# Substitutions in an antibody against a DUF427 domain-containing protein

Target, a DUF427 domain-containing protein: MAKAVWKGATLAESDRYEVVEGNVYFPPEALNQAYFQPSDTHTVCGWKGTASYYPIVVNGEVNRDAAWYYPDPKPAAANIKGYVAFWRGVQVTR

Starting antibody Fv, numbered sequentially along each chain: VH: QITLKESGPTLVKPTQTLTLTCTVSGFSLTTNSINWIRQPPGKALEWLGVIYLHGIKQYNAAFMSRLTITKDNSKNQVVLTMNNMDPVDTATYYCARSLGVGPLRYLGYWGQGTLVTVSS VL: DIQMTQSPSSLSASVGDRVTITCKASQDISEAIAWYQQKPGKAPKLLIYDNTVRNTGVPDRFSGSGYGTDFTFTISSLQPEDIATYFCQQGQGSPLTFGQGTKLEIK

Predicted complex (target, then binder):
């Protein structure tokens, strides 16, 4: 069971996840969608492709782009298509 | 403990091929990528390229015509090969691994570096 | 490629002084910046990543700030062991690119 928590809110929880480069990637259906907002931020990984981001909002507090995902990954990262990973102080346990 | 160490010749002649080996410990090359960076004396760091965990490579366009990065996961070794060396390629050469937190490459672990002098 | 323009190229300060160093990115990199310390003959040491996060074991006197294209690295109270060259790195894109460094000396 993997779990992502920020400021007391459970952002994602799933028995099904991938671990890539030490980061836990949650399936999109495991997200508690109310905490996620859209972002225009993109970054490029040479083997995973272009990452998109979600700001996390909990009780009016914003964690800018604290989640990332690859909506259209390169072939070597196909197993994490749409999966969401967390950073910037989000606590991830598994 | 995570460590990286560069080894190879410290003196090469112009036109020769440089081969450097980065030997790693405390982590697996099957789950981590290795970057090569150089620093000419008194100048800025220059990123040369990366070999990713799956063996996919990405090179700086400025060097890609003469640069090859390979690895042997079972030997914990990453090899830099740079053809047609010139005196302007005199630099300290480093291998480095990302910190491993988040989606971006911040170089948290560095080898000690090896100075390579290109001279007649 | 994203250019990182760092200033000043060198500076001298006294123990206890507040020191600031700036980097300017040639395009918006959001918060994708790191700061390194390099002592003579040694490998770079990562101090700050993701603009504001101190790496493990890095003292509280080191901090980063900024957003977009303009970034600042601060030493709040300079110590004798802080003699080094400091430089930034953008993490937004490939190739990774670095500022040319700021050589910090103690008066």
């Amino acid at each position: 069971m993997a779990k992502a928590v920020w400021k007391g809110a459970t952002l994602a929880e799933s028995d099904r996840y991938e671990v890539v480069e030490g980061n836990v990637y949650f399936p999109p259906e495991a997200l508690n969608q109310a905490y996620f907002q859209p972002s225009d931020t993109h970054t490029v990984c040479g083997w995973k492709g272009t990452a998109s981001y979600y700001p996390i909002v909990v009780n009016g507090e914003v964690n800018r782009d604290a989640a990332w995902y690859y909506p259209d990954p390169k072939p070597a990262a196909a197993n994490i298509k749409g999966y969401v990973a967390f950073w910037r102080g989000v606590q991830v346990t598994r | 403990q995570i460590t990286l160490k560069e080894s190879g010749p410290t003196l090469v002649k112009p036109t020769q091929t440089l081969t450097l080996t980065c030997t790693v410990s405390g982590f697996s090359l099957t789950t981590n990528s290795i970057n090569w960076i150089r620093q000419p004396p008194g100048k800025a760091l220059e990123w040369l390229g990366v070999i990713y965990l799956h063996g996919i490579k990405q090179y700086n366009a400025a060097f890609m015509s003469r640069l090859t990065i390979t690895k042997d996961n079972s030997k914990n070794q990453v090899v830099l090969t740079m053809n047609n060396m010139d005196p302007v390629d005199t630099a300290t050469y480093y291998c480095a691994r990302s910190l491993g937190v988040g989606p971006l490459r911040y170089l948290g672990y560095w080898g000690q570096g090896t100075l390579v002098t290109v001279s007649s | 490629d994203i250019q990182m323009t760092q200033s000043p190229s060198s500076l001298s300060a006294s123990v206890g002084d507040r020191v600031t160093i700036t980097c300017k990115a040639s395009q918006d990199i959001s918060e994708a910046i790191a700061w390194y310390q390099q002592k003579p003959g040694k490998a770079p040491k990562l101090l700050i990543y993701d603009n504001t996060v101190r790496n493990t074991g890095v003292p509280d006197r080191f901090s980063g700030s900024g957003y977009g294209t303009d970034f600042t690295f601060t030493i709040s109270s300079l110590q004798p062991e802080d003699i080094a060259t400091y430089f930034c790195q953008q993490g937004q894109g490939s190739p990774l690119t670095f500022g040319q460094g700021t050589k910090l000396e103690i008066k």

All structures and binding effects described here come from computation, not measurement.

## The loops facing target Val44, Trp47 and Glu21

What happens to predicted affinity when heavy His54Asn + light Gln92Ala is introduced into the starting design?

It rises. In CDR-H2, heavy Asn54 keeps the histidine's contact with target Trp47 but not with target Ala76, and heavy Ile56 now also rests against the tryptophan. In CDR-L3, light Gln92's hydrogen bond to the backbone of target His42 gives way to a backbone-to-backbone bond between light Ala92 and target Val44. Neither substitution can be credited alone. This design becomes the parent, the best so far, on which the next trial builds.

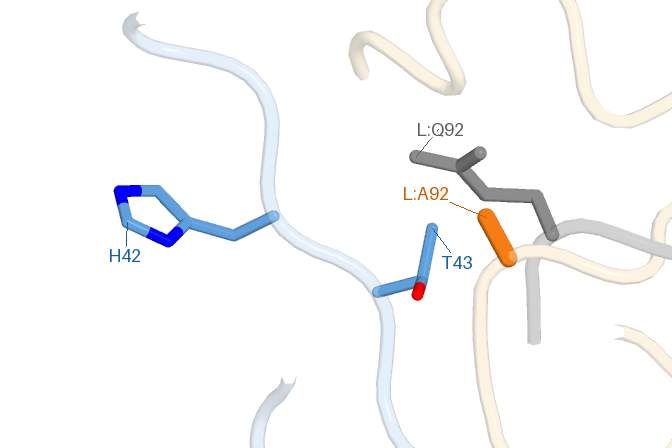
Light Gln92Ala is shown near target His42 and Thr43, with the old side chain gray, the new one orange and target residues blue. In every panel, a dashed line is a polar contact in that particular model; some don't hold up in repeat predictions, and the text doesn't count them.

Is heavy Gly100Ile enhancing, neutral or detrimental for affinity?

Strongly enhancing, by prediction. This CDR-H3 glycine has no stable target contact, whereas isoleucine packs against target Glu21. Heavy Val101 also gains contact with target Trp87, and heavy Gly102 a backbone hydrogen bond to target Asn23. A branched side chain in place of flexible glycine may both add surface and steady the loop. The substitution is carried forward.

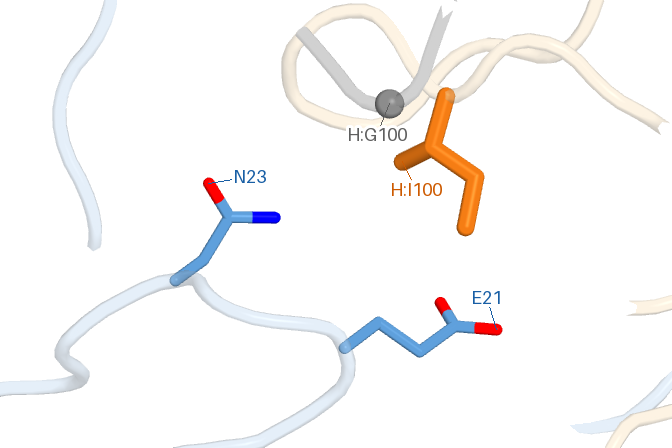
Heavy Gly100Ile is shown with target Glu21 and Asn23.

How does heavy Tyr52Ile + light Ala92Met affect the computed favourability of binding?

It drops sharply, and the parent stays. Heavy Ile52 still touches target Trp47 but lacks the tyrosine's packing on target Gly46 and its hydrogen bond to that backbone. Light Met92 meets target Thr43 and gives up the backbone bond to target Val44. Although heavy Gln58 gains contact with target Gly46, heavy Leu53, heavy Leu104 and light Asp50 lose packing on target Trp47, Thr43 and Trp87, respectively. Such scattered losses suggest a shifted fit, which either substitution could cause.

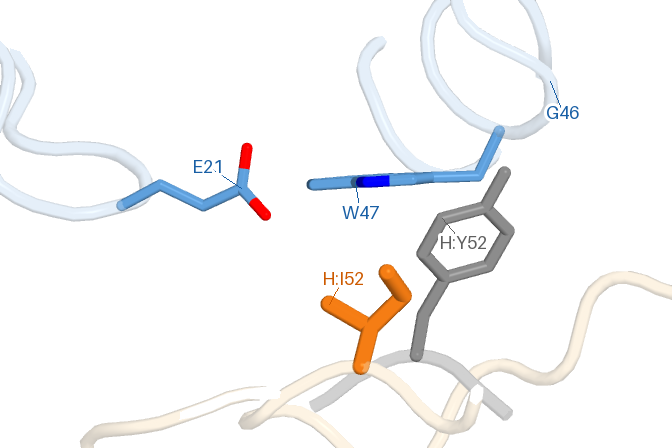
Heavy Tyr52Ile is shown with target Glu21, Gly46 and Trp47.

## The middle of CDR-H3

What happens to affinity with heavy Gly102Asp + heavy Leu104Val?

It is predicted to fall steeply, so the pair is dropped. Heavy Asp102 forms a salt bridge with target Lys48 and touches target Trp68, but it lies near the negative target Glu21, and the backbone bond to target Asn23 disappears. Heavy Ile100 also loses its packing on that glutamate. The shorter heavy Val104 reaches target Thr43 but no longer target Trp87. Repulsion and lost packing plausibly outweigh the new salt bridge.

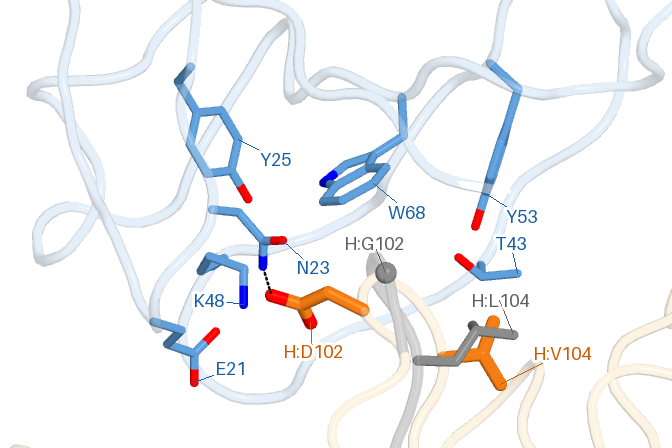
Heavy Gly102Asp + heavy Leu104Val is shown among target residues including Glu21, Asn23, Thr43, Lys48 and Trp68.

How would you classify heavy Pro103Phe: enhancing, neutral or detrimental?

Severely detrimental in the prediction, and the proline stays. Heavy Pro103 nestles against target Tyr53, Trp68 and Trp87. The phenylalanine cannot be placed reliably, so its contacts are unknown. A compact ring that restrains the backbone may suit this aromatic cluster better than a bulky side chain.

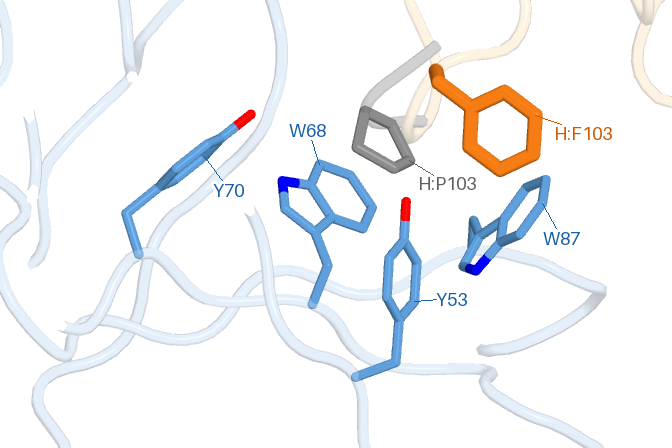
Heavy Pro103Phe is shown with target Tyr53, Trp68, Tyr70 and Trp87.

## CDR-L1 and CDR-H2

Does light Ser30Leu + light Glu31Asn make modelled binding more or less favourable?

It makes little difference, and the parent is kept. Light Ser30 only grazes target Thr41 and Asp65, while leucine packs against target Thr41 and Tyr53. Light Asn31 replaces the glutamate's salt bridges to target Arg64 and Arg88 with a hydrogen bond to the latter, and light Asp50 loses contact with target Trp87. Added packing may offset the losses, or these contacts may all matter little.

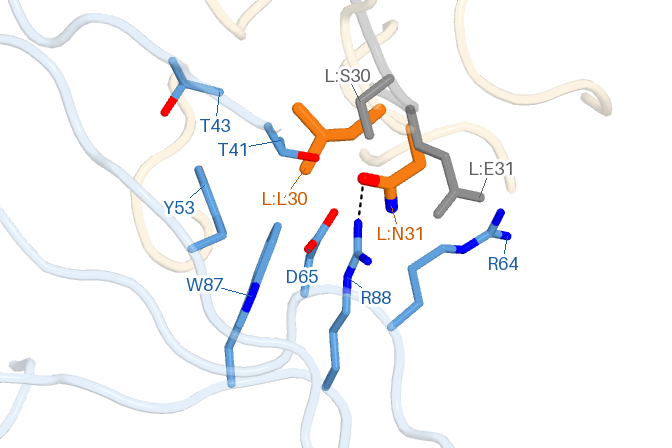
Light Ser30Leu + light Glu31Asn is shown among target residues including Thr41, Tyr53, Arg64 and Arg88.

What becomes of predicted affinity with heavy Tyr52Ile + heavy Leu53His?

It holds about steady, and neither substitution is adopted. Heavy His53 touches target Glu21 and Trp47, as leucine does. Heavy Ile52 again keeps only target Trp47, but this time heavy Gln58 hydrogen-bonds to the backbone of target Gly46 and packs against both residues. The glutamine may be standing in for the tyrosine. The earlier trial with heavy Ile52 lacks this replacement bond, though its companion substitution also differs.

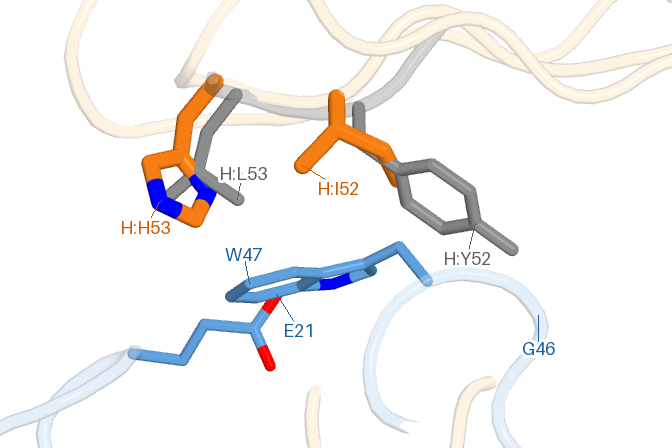
Heavy Tyr52Ile + heavy Leu53His is shown with target Glu21, Gly46 and Trp47.

## CDR-H3 beside target Glu21 and Lys48

Should heavy Arg105Ala be classed as enhancing, neutral or detrimental?

Roughly neutral for predicted affinity, so the parent stands. Heavy Arg105 forms a salt bridge with target Glu21 but also sits near the positive target Lys48. Alanine makes no lasting contact. Removing an attraction together with a repulsion may leave the balance unchanged.

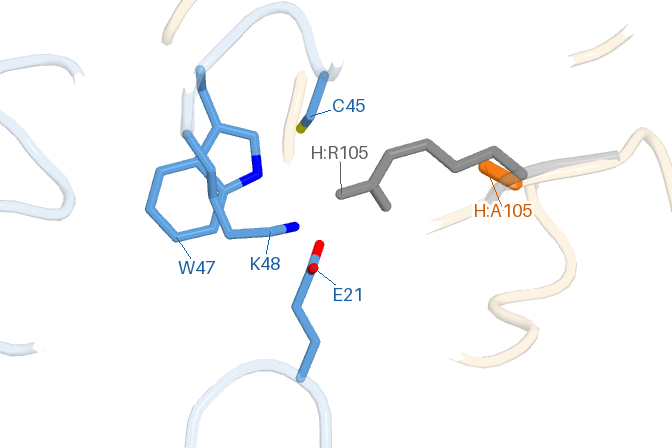
Heavy Arg105Ala is shown with target Glu21, Cys45, Trp47 and Lys48.

How is the computed favourability of binding affected by heavy Arg105Gln?

It hardly moves, and arginine is retained. The uncharged glutamine only brushes target Glu21, with neither the salt bridge nor the repulsion from target Lys48. Like alanine, it suggests that a salt bridge can be worth little overall when a like charge is close by.

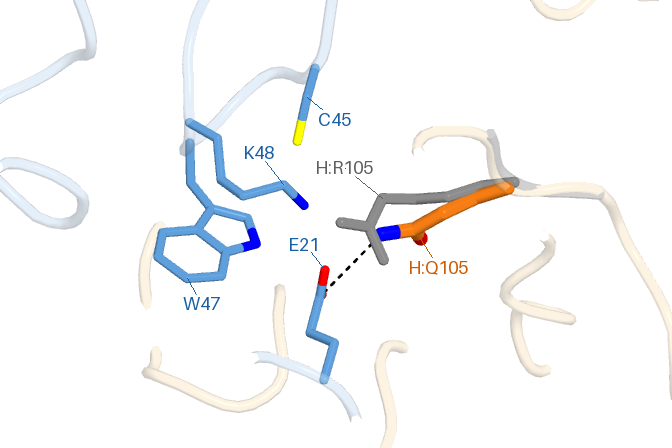
Heavy Arg105Gln is shown with target Glu21, Cys45, Trp47 and Lys48.

What happens to affinity when heavy Pro103Lys + heavy Arg105Tyr is introduced?

Predicted affinity falls far below the parent's, and the pair is discarded. Neither new side chain has a dependable modelled position, so new contacts cannot explain the result. Losing the proline's fit against target Tyr53, Trp68 and Trp87 is the likelier cause, given that heavy position 105 tolerates other residues. Tyrosine is not tested there alone, however, and could contribute.

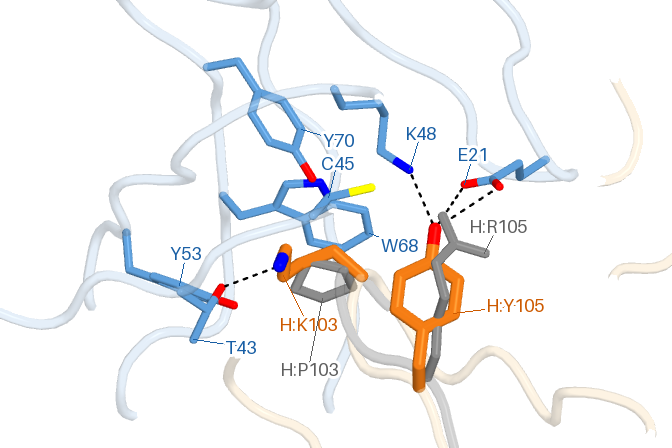
Heavy Pro103Lys + heavy Arg105Tyr is shown among target residues including Glu21, Lys48, Tyr53 and Trp68.

## Around target Val44, Trp47 and Trp87

Is heavy Leu53Phe + light Gly91Val enhancing, neutral or detrimental?

Enhancing, according to the prediction, and both substitutions enter the parent. Heavy Phe53 lies against target Glu21 and Trp47, just as leucine does, while light position 91 has no persistent target contact before or after. The contacts therefore do not explain the gain. An aromatic ring might fit the tryptophan better, or valine might stiffen CDR-L3, but the trial cannot separate these possibilities.

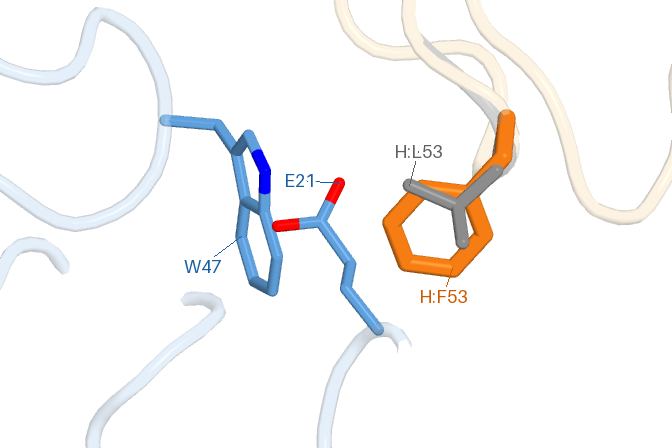
Heavy Leu53Phe is shown with target Glu21 and Trp47.

How does the favourability of binding respond to heavy Val101Trp?

It is predicted to stay much the same, so valine remains. Both side chains pack against target Trp87, and the much larger tryptophan finds no new partner. Extra hydrophobic bulk apparently adds little here.

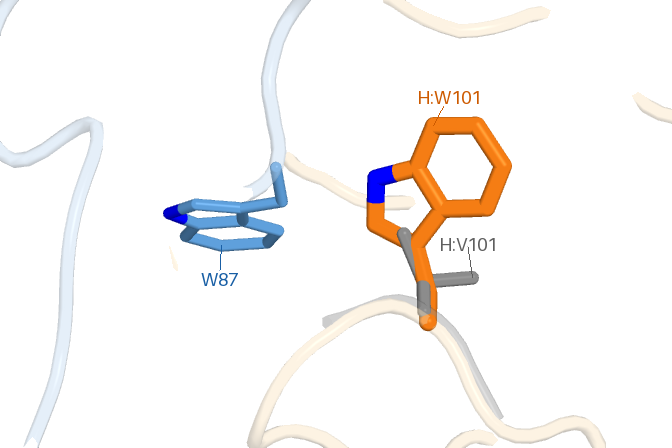
Heavy Val101Trp is shown with target Trp87.

What does light Ala92Gly do to expected affinity?

It leaves it about level, and the parent keeps alanine. Glycine preserves the backbone-to-backbone hydrogen bond with target Val44. That bond needs no side chain, which probably explains why the methyl group is dispensable.

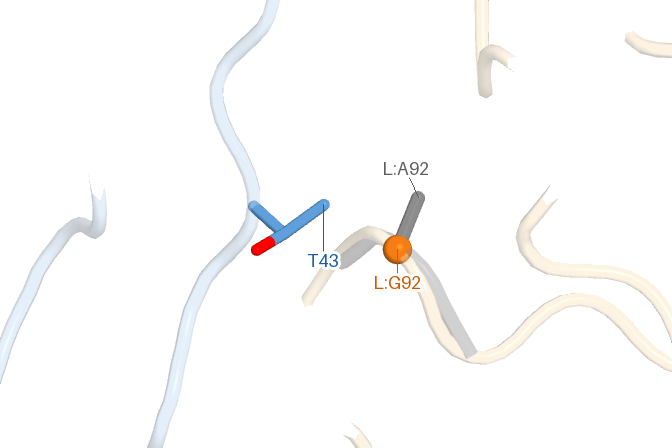
Light Ala92Gly is shown with target Thr43.

Which describes heavy Gln58Asn + heavy Arg105Lys: enhancing, neutral or detrimental?

Essentially neutral in the computation, and neither is carried forward. Heavy Asn58 packs against target Gly46, which the glutamine only skims. Heavy Lys105 reproduces both the arginine's salt bridge to target Glu21 and its closeness to target Lys48. Each substitution conserves the side chain's chemistry, consistent with the outcome.

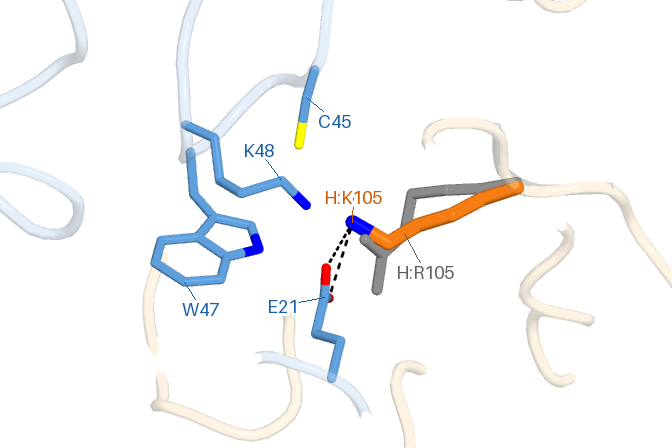
Heavy Arg105Lys is shown with target Glu21, Cys45, Trp47 and Lys48.

How is the modelled favourability of binding affected by heavy Tyr52Lys + light Asp50Gly?

It goes down a long way, and the parent is unchanged. Heavy Lys52 touches target Trp47 but loses the packing and hydrogen bond at target Gly46. In CDR-L2, light Gly50 gives up the aspartate's salt bridge to target Arg88 and its contact with target Trp87. The bond between heavy Gly102 and target Asn23 also vanishes. With losses on both chains, the cost cannot be assigned to one substitution.

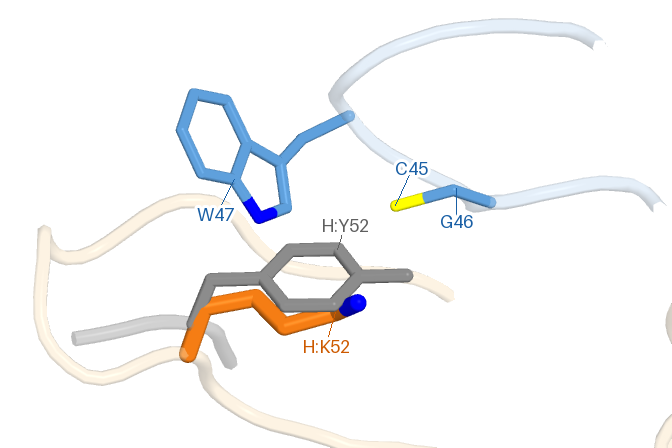
Heavy Tyr52Lys is shown with target Cys45, Gly46 and Trp47.

## The whole interface

The best design carries heavy Leu53Phe + heavy His54Asn + heavy Gly100Ile + light Gly91Val + light Gln92Ala, and is predicted to bind far better than the start, with a confidently modelled interface.

Its sequence: VH: QITLKESGPTLVKPTQTLTLTCTVSGFSLTTNSINWIRQPPGKALEWLGVIYFNGIKQYNAAFMSRLTITKDNSKNQVVLTMNNMDPVDTATYYCARSLIVGPLRYLGYWGQGTLVTVSS VL: DIQMTQSPSSLSASVGDRVTITCKASQDISEAIAWYQQKPGKAPKLLIYDNTVRNTGVPDRFSGSGYGTDFTFTISSLQPEDIATYFCQQVAGSPLTFGQGTKLEIK

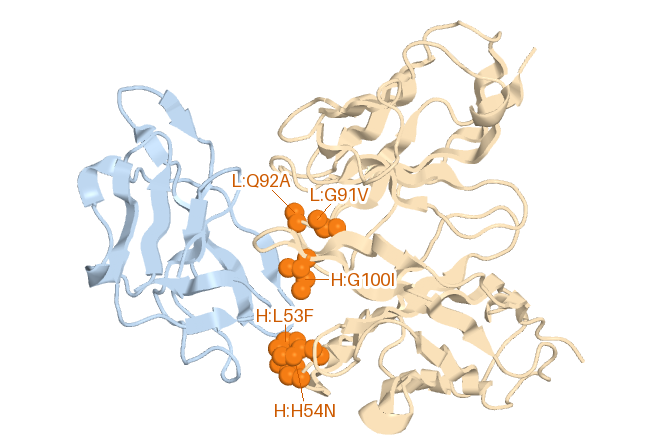
The final complex is shown with the target pale blue, the binder pale orange and side chains that differ from the start as orange spheres.

The predictions favour a largely hydrophobic CDR-H3: heavy Ile100 against target Glu21, heavy Gly102 bonding through its backbone to target Asn23, heavy Pro103 in the aromatic cluster, and heavy Leu104 spanning target Thr43 and Trp87. Single substitutions give the clearest support to the isoleucine and proline.

Around target Trp47, they favour aromatic heavy Tyr52 and Phe53, with a hydrogen bond to the backbone of target Gly46. A small residue at light position 92 suits the backbone bond to target Val44, and acidic light Asp50 complements target Arg88. These preferences rest mostly on paired substitutions. Heavy position 101 accepts valine or tryptophan, and heavy position 105 needs no positive charge.

The predictions argue against replacing heavy Pro103 with a large side chain. Less certainly, they disfavour an acid at heavy position 102, a shorter side chain at heavy 104, methionine at light 92, stripping the side chain from light Asp50, and leaving target Gly46 without a hydrogen-bond partner.